A minibinder for a DUF3795 domain-containing protein

The surface covered by the binder was a largely helical face of a DUF3795 domain-containing protein from Anaerotignum sp., where aromatic and aliphatic side chains lay among loops and charged groups. The binder was a helical miniprotein of 72 residues. All structures and outcomes described here came from a model's predictions, and none from an experiment.

Target sequence, possibly a single domain of the protein: MKGFVRANQNVGLCGLSCGLCSMKMGGYCPGCGGGEGNQSCAMAKCSMERGNFAYCMECSDYPCEKYKDFDQWDSFITHQNREKDMCRLLELEEEAYTTEIIEKRKLLETLLAECNGGRKKTFYFLAVNLLPVSVIREILE

Starting binder: QIDEELEEYGSPESFVAAILEAGKDFGDSKLLKIAKRAAKSGGKLSKKDMKEILEDPKFKEYLEKQLKKFLN

In silico complex, binder last:
Amino acid sequence: MKGFVRANQNVGLCGLSCGLCSMKMGGYCPGCGGGEGNQSCAMAKCSMERGNFAYCMECSDYPCEKYKDFDQWDSFITHQNREKDMCRLLELEEEAYTTEIIEKRKLLETLLAECNGGRKKTFYFLAVNLLPVSVIREILE
Amino acid sequence: QIDEELEEYGSPESFVAAILEAGKDFGDSKLLKIAKRAAKSGGKLSKKDMKEILEDPKFKEYLEKQLKKFLN
Repeated sequence: MKGFVRANQNVGLCGLSCGLCSMKMGGYCPGCGGGEGNQSCAMAKCSMERGNFAYCMECSDYPCEKYKDFDQWDSFITHQNREKDMCRLLELEEEAYTTEIIEKRKLLETLLAECNGGRKKTFYFLAVNLLPVSVIREILE
Repeated sequence: QIDEELEEYGSPESFVAAILEAGKDFGDSKLLKIAKRAAKSGGKLSKKDMKEILEDPKFKEYLEKQLKKFLN
């Protein structure tokens, strides 16, 4: 989104694990705060008006009315897993969580480039988003 | 559009198919019921159904087994 800039594009303002999102990995989305994107975001507009939150959970109103139906009809795993991912971000803190996401992305890229014998993309995205990074790492060794 | 050229995660049909396959592999009536509801809704899952899938230890076990199978 124009004029909206954040330092970390691996984890969105709303808690999405953008570093594992197929749209960002495919180059269709710049990530949250990474520049001009497809559509404006109500959360991004709100953050800019309130002094540029790094994450919406920093706001005392979180989860506000904008989150009421945020994930209801979106079948992307990153949206459906968002609340769990936000909890893990809070537990590990930003640096450790971001390191985990970056490692998961590298493992996913390896799976897609070297092990994708056709129609396995859905399983790889589901597996990487839902399984602990230690499990994925052990399987790939 | 893009949908015709890309097999991307997040297609409602692809996700429902993965849930159905998992339900068949486990013989799990819960996963099968959820997949059937989603098919009737054009591939859309309720927040409740999605939460049940994502928190299901058997679904996570299925994902791990399939990943190991691919690497053999």

In the starting model, the binder's fifth helix lay along the target's F123, Y124, L126 and L130, while its fourth helix approached target Q80. Each trial applied a set of swaps to the current lead, initially this design, and was judged against it.

Trial 1. Y9Q, in the loop after the first helix, and E21I, in the second helix, left predicted binding about the same. The tyrosine had rested against target T122 and F125, whereas glutamine only grazed K121. Isoleucine made less contact with target F123 than glutamate had. The binder shifted, bringing its S46 against target W73, which may have offset the losses. Neither swap was kept.

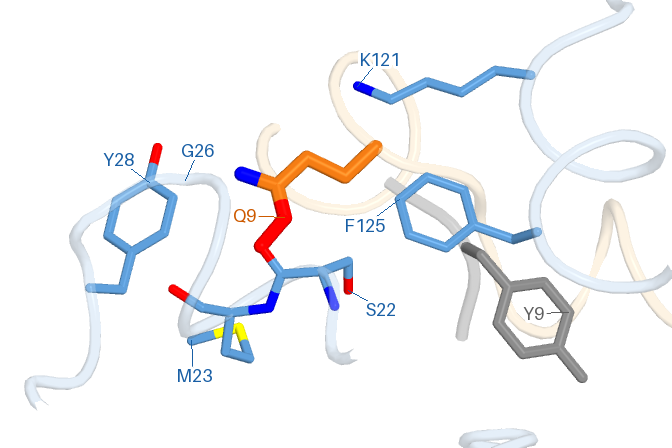
Y9Q near target S22, K121 and F125, with the old binder laid onto the new pose, the old side chain gray, the new one orange and target residues blue. In every panel, a dashed line is a polar contact in that particular model; the text follows the consensus of the predictions, so the two can differ.

Trial 2. With Y9Q and the fourth-helix swap L54Y, computed binding was essentially unchanged. This time glutamine hydrogen-bonded to target S22 and, through the backbone, to T122, trading ring packing for polar contacts. Tyrosine at 54 retained leucine's contact with target L130 and touched K84 instead of Q80. The starting design remained the current lead.

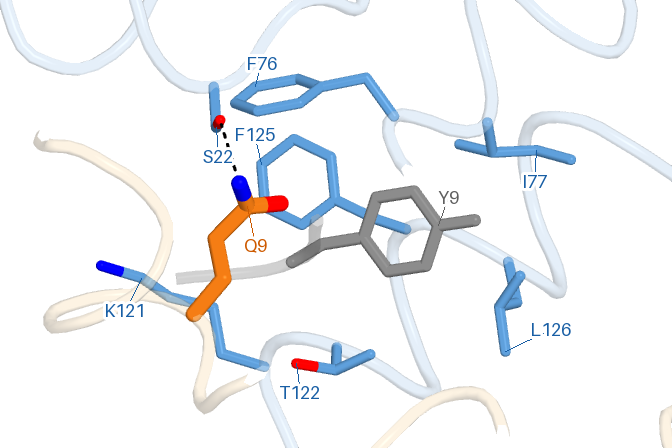
Y9Q beside target S22, T122 and F125.

Trial 3. L63M, L67W and F70W, all in the fifth helix, made the design less likely to bind, by the model. The original side chains had formed a hydrophobic stripe, with L63 against target L126, A127 and L130, L67 against L111, Y124 and I139, and F70 against K120, F123 and Y124. The variant could not be placed reliably. The tryptophans may have been too bulky for this surface.

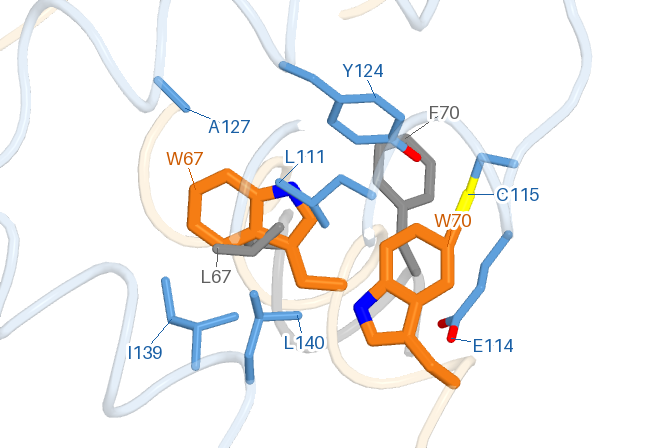
L67W and F70W near target L111, Y124 and I139.

Trial 4. Predicted binding was weaker after F59L and K60A in the fifth helix. Binder F59 had leaned on target L130, and K60 had stood near the like charge of target K84. Removing that lysine should have eased repulsion, but the model found no dependable arrangement for the complex. Any benefit was perhaps outweighed by losing the neighbouring ring.

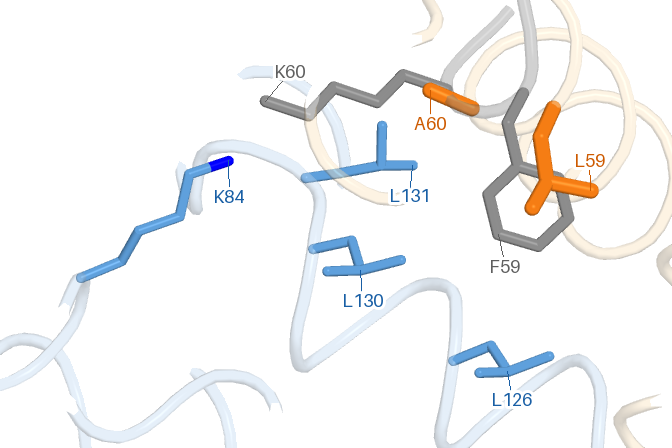
K60A and F59L near target K84 and L130, with the variant laid onto the earlier design's pose.

Trial 5. Combining E21Q, the fourth-helix swap E55Y and F59L brought computed binding down. Binder E21 had touched target F123 and F59 had touched L130, while E55 had no lasting partner. The new position of the binder was uncertain. The recurrence of F59L suggested that the ring was useful, although it was never changed alone.

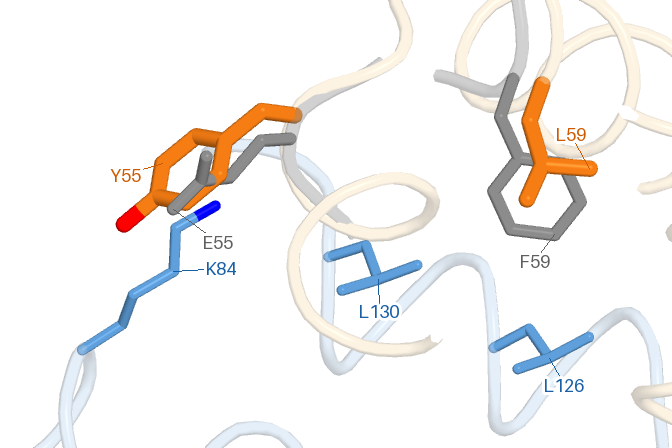
E55Y and F59L near target K84, L126 and L130, with the variant laid onto the earlier design's pose.

Trial 6. E7R in the first loop, with L63K and F70M in the fifth helix, gave weaker predicted binding. Binder E7 had made no consistent contact, but L63 and F70 belonged to the hydrophobic stripe. No trustworthy complex emerged. Lysine would have brought a charge against target L126 and L130, and methionine would have removed a flat ring from beside F123 and Y124, both plausible costs.

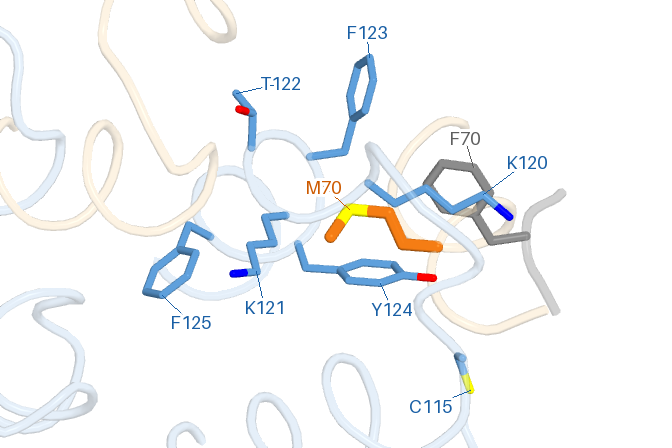
F70M near target K120, F123 and Y124, with the variant laid onto the earlier design's pose.

Trial 7. A variant carrying E8I in the first loop, E21I and L54K was less likely to bind, by the model. Binder E8 had lacked a regular partner, E21 had met target F123, and L54 had lain against Q80 and L130. The model did not settle on a pose. Since E21I had been tolerated in trial 1, suspicion fell more on the other swaps, particularly a lysine placed near target L130 and the positive K84.

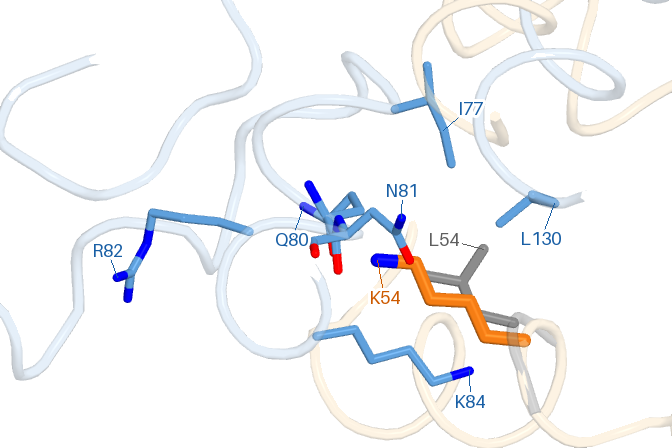
L54K near target Q80, K84 and L130, with the variant laid onto the earlier design's pose.

Trial 8. S14N and A18I in the second helix, with S41N in a later loop, made predicted binding much stronger. Serine and alanine had scarcely reached the target. Asparagine at 14 now lay against target R119 and T122, and isoleucine against R119, T122, F123 and L126, while N41 only brushed W73. The binder shifted, adding contact between its A17 and target R119 and losing those of its L71 with C115 and I139. The larger second-helix side chains probably filled a gap, though their shares could not be separated. This became the current lead.

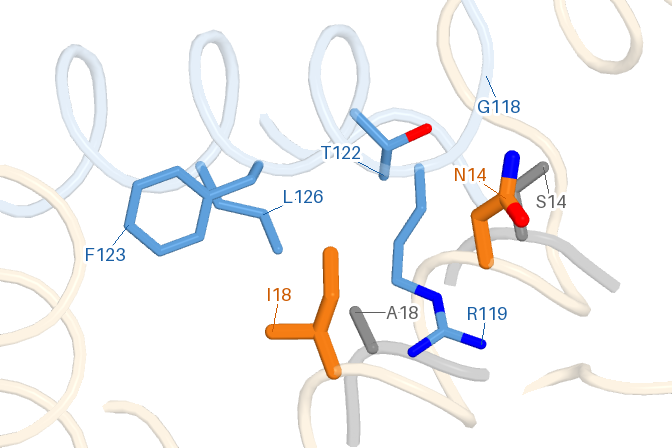
A18I and S14N beside target R119, T122, F123 and L126.

Trial 9. Computed binding dropped sharply with N14V and E21Q in the second helix. In the current lead, binder N14 rested on target R119 and T122, and E21 now formed a salt bridge with R119. Valine has no side-chain hydrogen-bonding groups and glutamine no charge, so both swaps probably loosened the hold around this arginine. The variant had no reliable pose to confirm it.

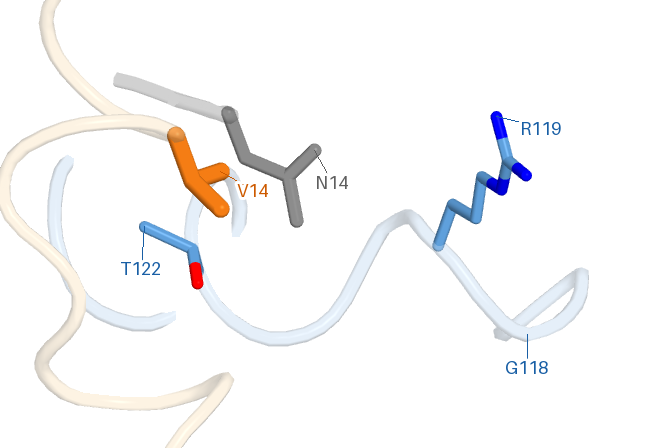
N14V near target G118, R119 and T122.

Trial 10. S11P in the first loop and F15R in the second helix strengthened predicted binding. Proline gave up serine's faint contact with target T122, but may have stiffened the loop. Arginine exchanged phenylalanine's packing on target L126 for a hydrogen bond to the backbone of S75, a suitable partner for a long donor side chain. Binder M50 and L54 also gained contact with target I77, although E5 and L6 lost theirs with target Y28 and F76. The variant took over as the current lead.

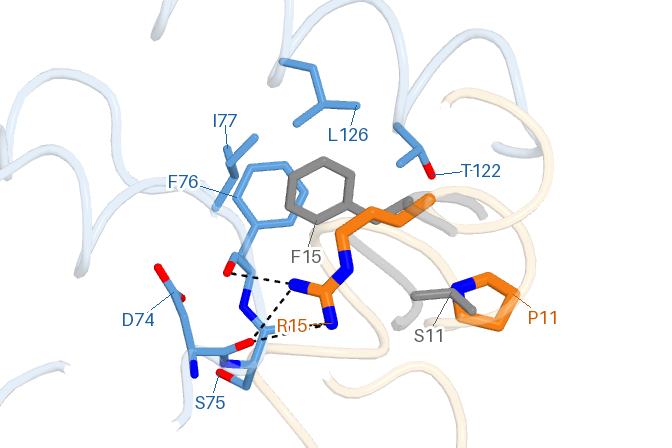
F15R and S11P near target S75, T122 and L126.

Trial 11. The loop swap K44V, together with L63Y and K68R in the fifth helix, made the design far less likely to bind, by the model. Locally the contacts looked reasonable: valine reached target S75, tyrosine lay against F123, L126, A127 and L130, and arginine kept I139 while adding a salt bridge to E138. However, binder N14 lost its hydrogen bonds to target G118 and T122 and its packing on R119. The bulkier tyrosine may have disturbed the seating of the second helix.

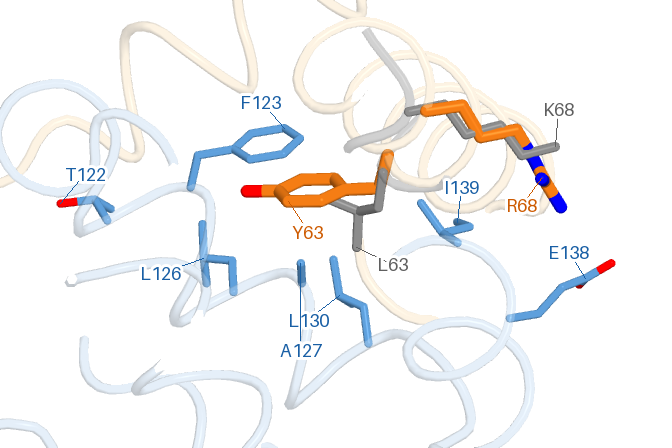
L63Y and K68R near target F123, L126, L130 and E138.

Trial 12. Predicted binding was much weaker with E4S in the first helix and L71Y near the end of the fifth. Glutamate had lain against target M23, and leucine against L111 and L140. The complex could not be modelled with confidence. Serine may have been too short for the first contact, or tyrosine too large and polar for the second.

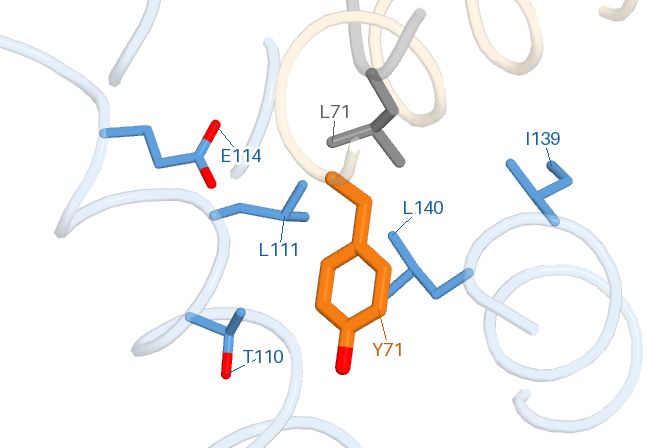
L71Y near target L111, I139 and L140.

Trial 13. E8Y in the first loop and Q66M in the fifth helix sent computed binding steeply down. By now binder E8 packed against target M23 and Y28 and held K121 through a salt bridge and a backbone hydrogen bond. Tyrosine merely grazed K121, whereas methionine preserved glutamine's contact with target F123. Binder N14 and A17 also came away from target R119. Losing the acidic anchor seemed the likelier cause.

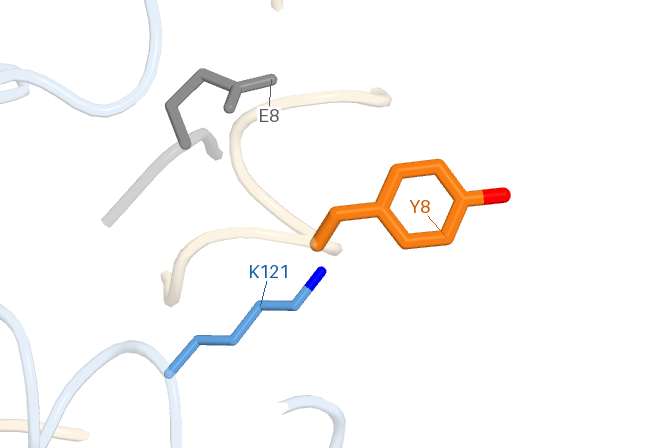
E8Y beside target K121, with the old binder laid onto the new pose.

Trial 14. With K60N and Y62W in the fifth helix, predicted binding was weaker. Position 60 remained at the fringe of target L130 and L131. Tryptophan pressed more closely on target F123 than tyrosine had, but binder F70 lost contact with Y124. These modest changes did not clearly explain the result.

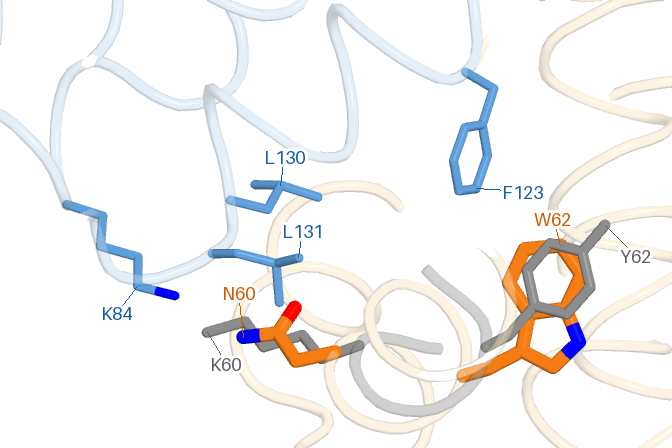
K60N and Y62W near target K84, F123, L130 and L131.

Trial 15. K47E and L54Q in the fourth helix, plus L67I in the fifth, left the design much less likely to bind, by the model. Reversing the charge at 47 removed a salt bridge to target D71. Glutamine hydrogen-bonded to target Q80 and N81 but surrendered leucine's packing on I77 and L130. Isoleucine retained target F123 and I139 and gained A127, but lost L111 and Y124. The binder shifted, and its N14 and R15 lost their hydrogen bonds to the target backbone. The new polar contacts apparently could not compensate.

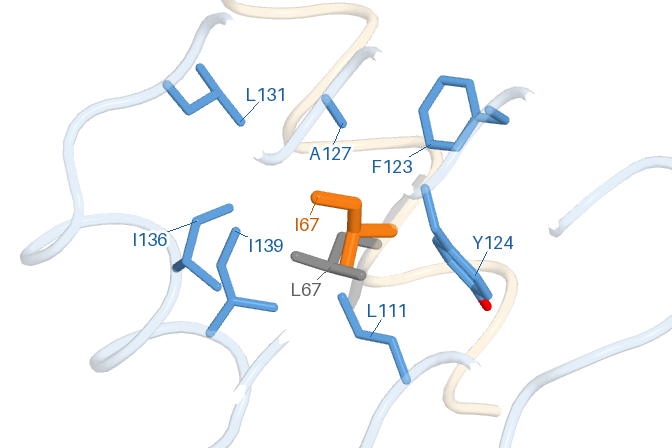
L67I among target L111, F123, Y124, A127 and I139.

Trial 16. Computed binding went up with E7D and Y9F in the first loop. Glutamate had only brushed target K121, whereas the shorter aspartate hydrogen-bonded to S75. Phenylalanine kept tyrosine's contacts with target S22, T122 and F125, left F76, and reached M25, L112 and K121. Without a hydroxyl, the ring probably suited these greasier surroundings better. Between the swaps, binder E8 gained hydrogen bonds to the backbone of target I77 and T78. This design became the current lead.

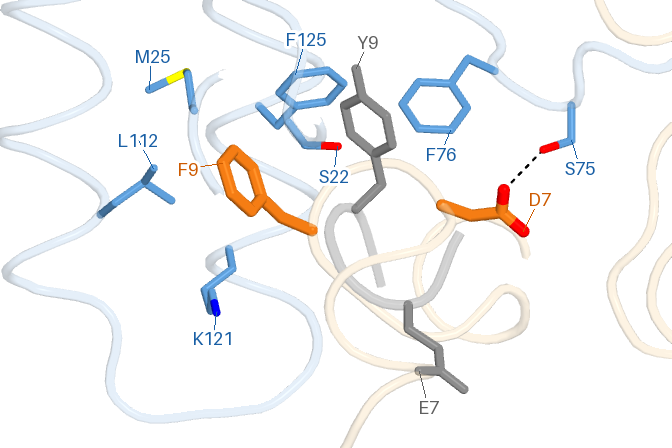
Y9F and E7D near target M25, S75, L112 and F125.

Trial 17. E5D and L6Y in the first helix, with F9Y, weakened predicted binding. Aspartate lost a marginal contact with target M23, on which the tyrosine at 6 now packed. The ring at 9 returned to target F76, leaving M25 and L112. Binder E8 lost its hydrogen bonds to target I77 and T78, and N14 its bond to G118. The reversal supported a preference for phenylalanine at 9, without isolating it.

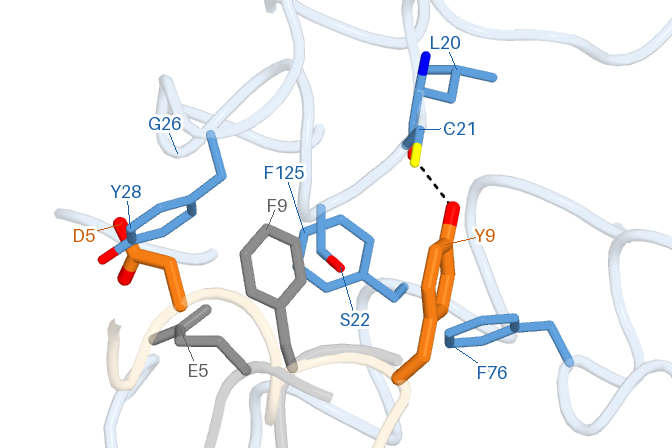
F9Y and E5D near target S22, Y28, F76 and F125.

The best design overall came from trial 16 and carried E7D, Y9F, S11P, S14N, F15R, A18I and S41N. Its predicted binding was much stronger than that of the start, and its interface was modelled with confidence.

Final binder: QIDEELDEFGPPENRVAIILEAGKDFGDSKLLKIAKRAAKNGGKLSKKDMKEILEDPKFKEYLEKQLKKFLN

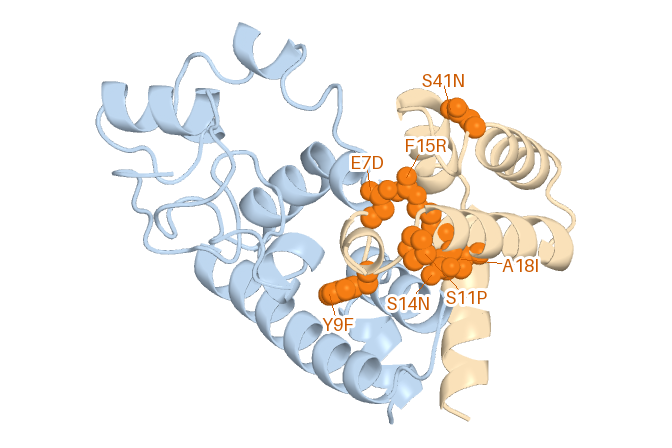
The whole final complex, with the target pale blue, the binder pale orange and side chains that differ from the start shown as orange spheres.

For this target, the predictions favored a hydrophobic centre with well-placed polar groups around it. Binder I18, L63, L67, F70 and L71 covered the target surface running from L126 and F123 to L111 and L140. Binder M50 and L54 covered target I77, and F9 reached toward M25, L112 and F125. These positions were best served by nonpolar side chains of about those sizes.

Around them, the model favored asparagine at binder position 14 for the target's G118 backbone, glutamate at 21 for R119, and lysine at 47 for D71. Acids at binder positions 7 and 8 and arginine at 15 supplied hydrogen bonds to the target stretch from S75 to T78.

Because swaps always came in groups, the cautions remained inferences. The predictions argued against bulkier rings along the fifth helix, a charge at 63, lysine or glutamine at 54, replacing F59 with leucine, and removing the charges at 8, 21 or 47 once they had partners. Above all, they favored keeping binder N14 seated against the target, since new contacts elsewhere repeatedly failed to make up for its displacement.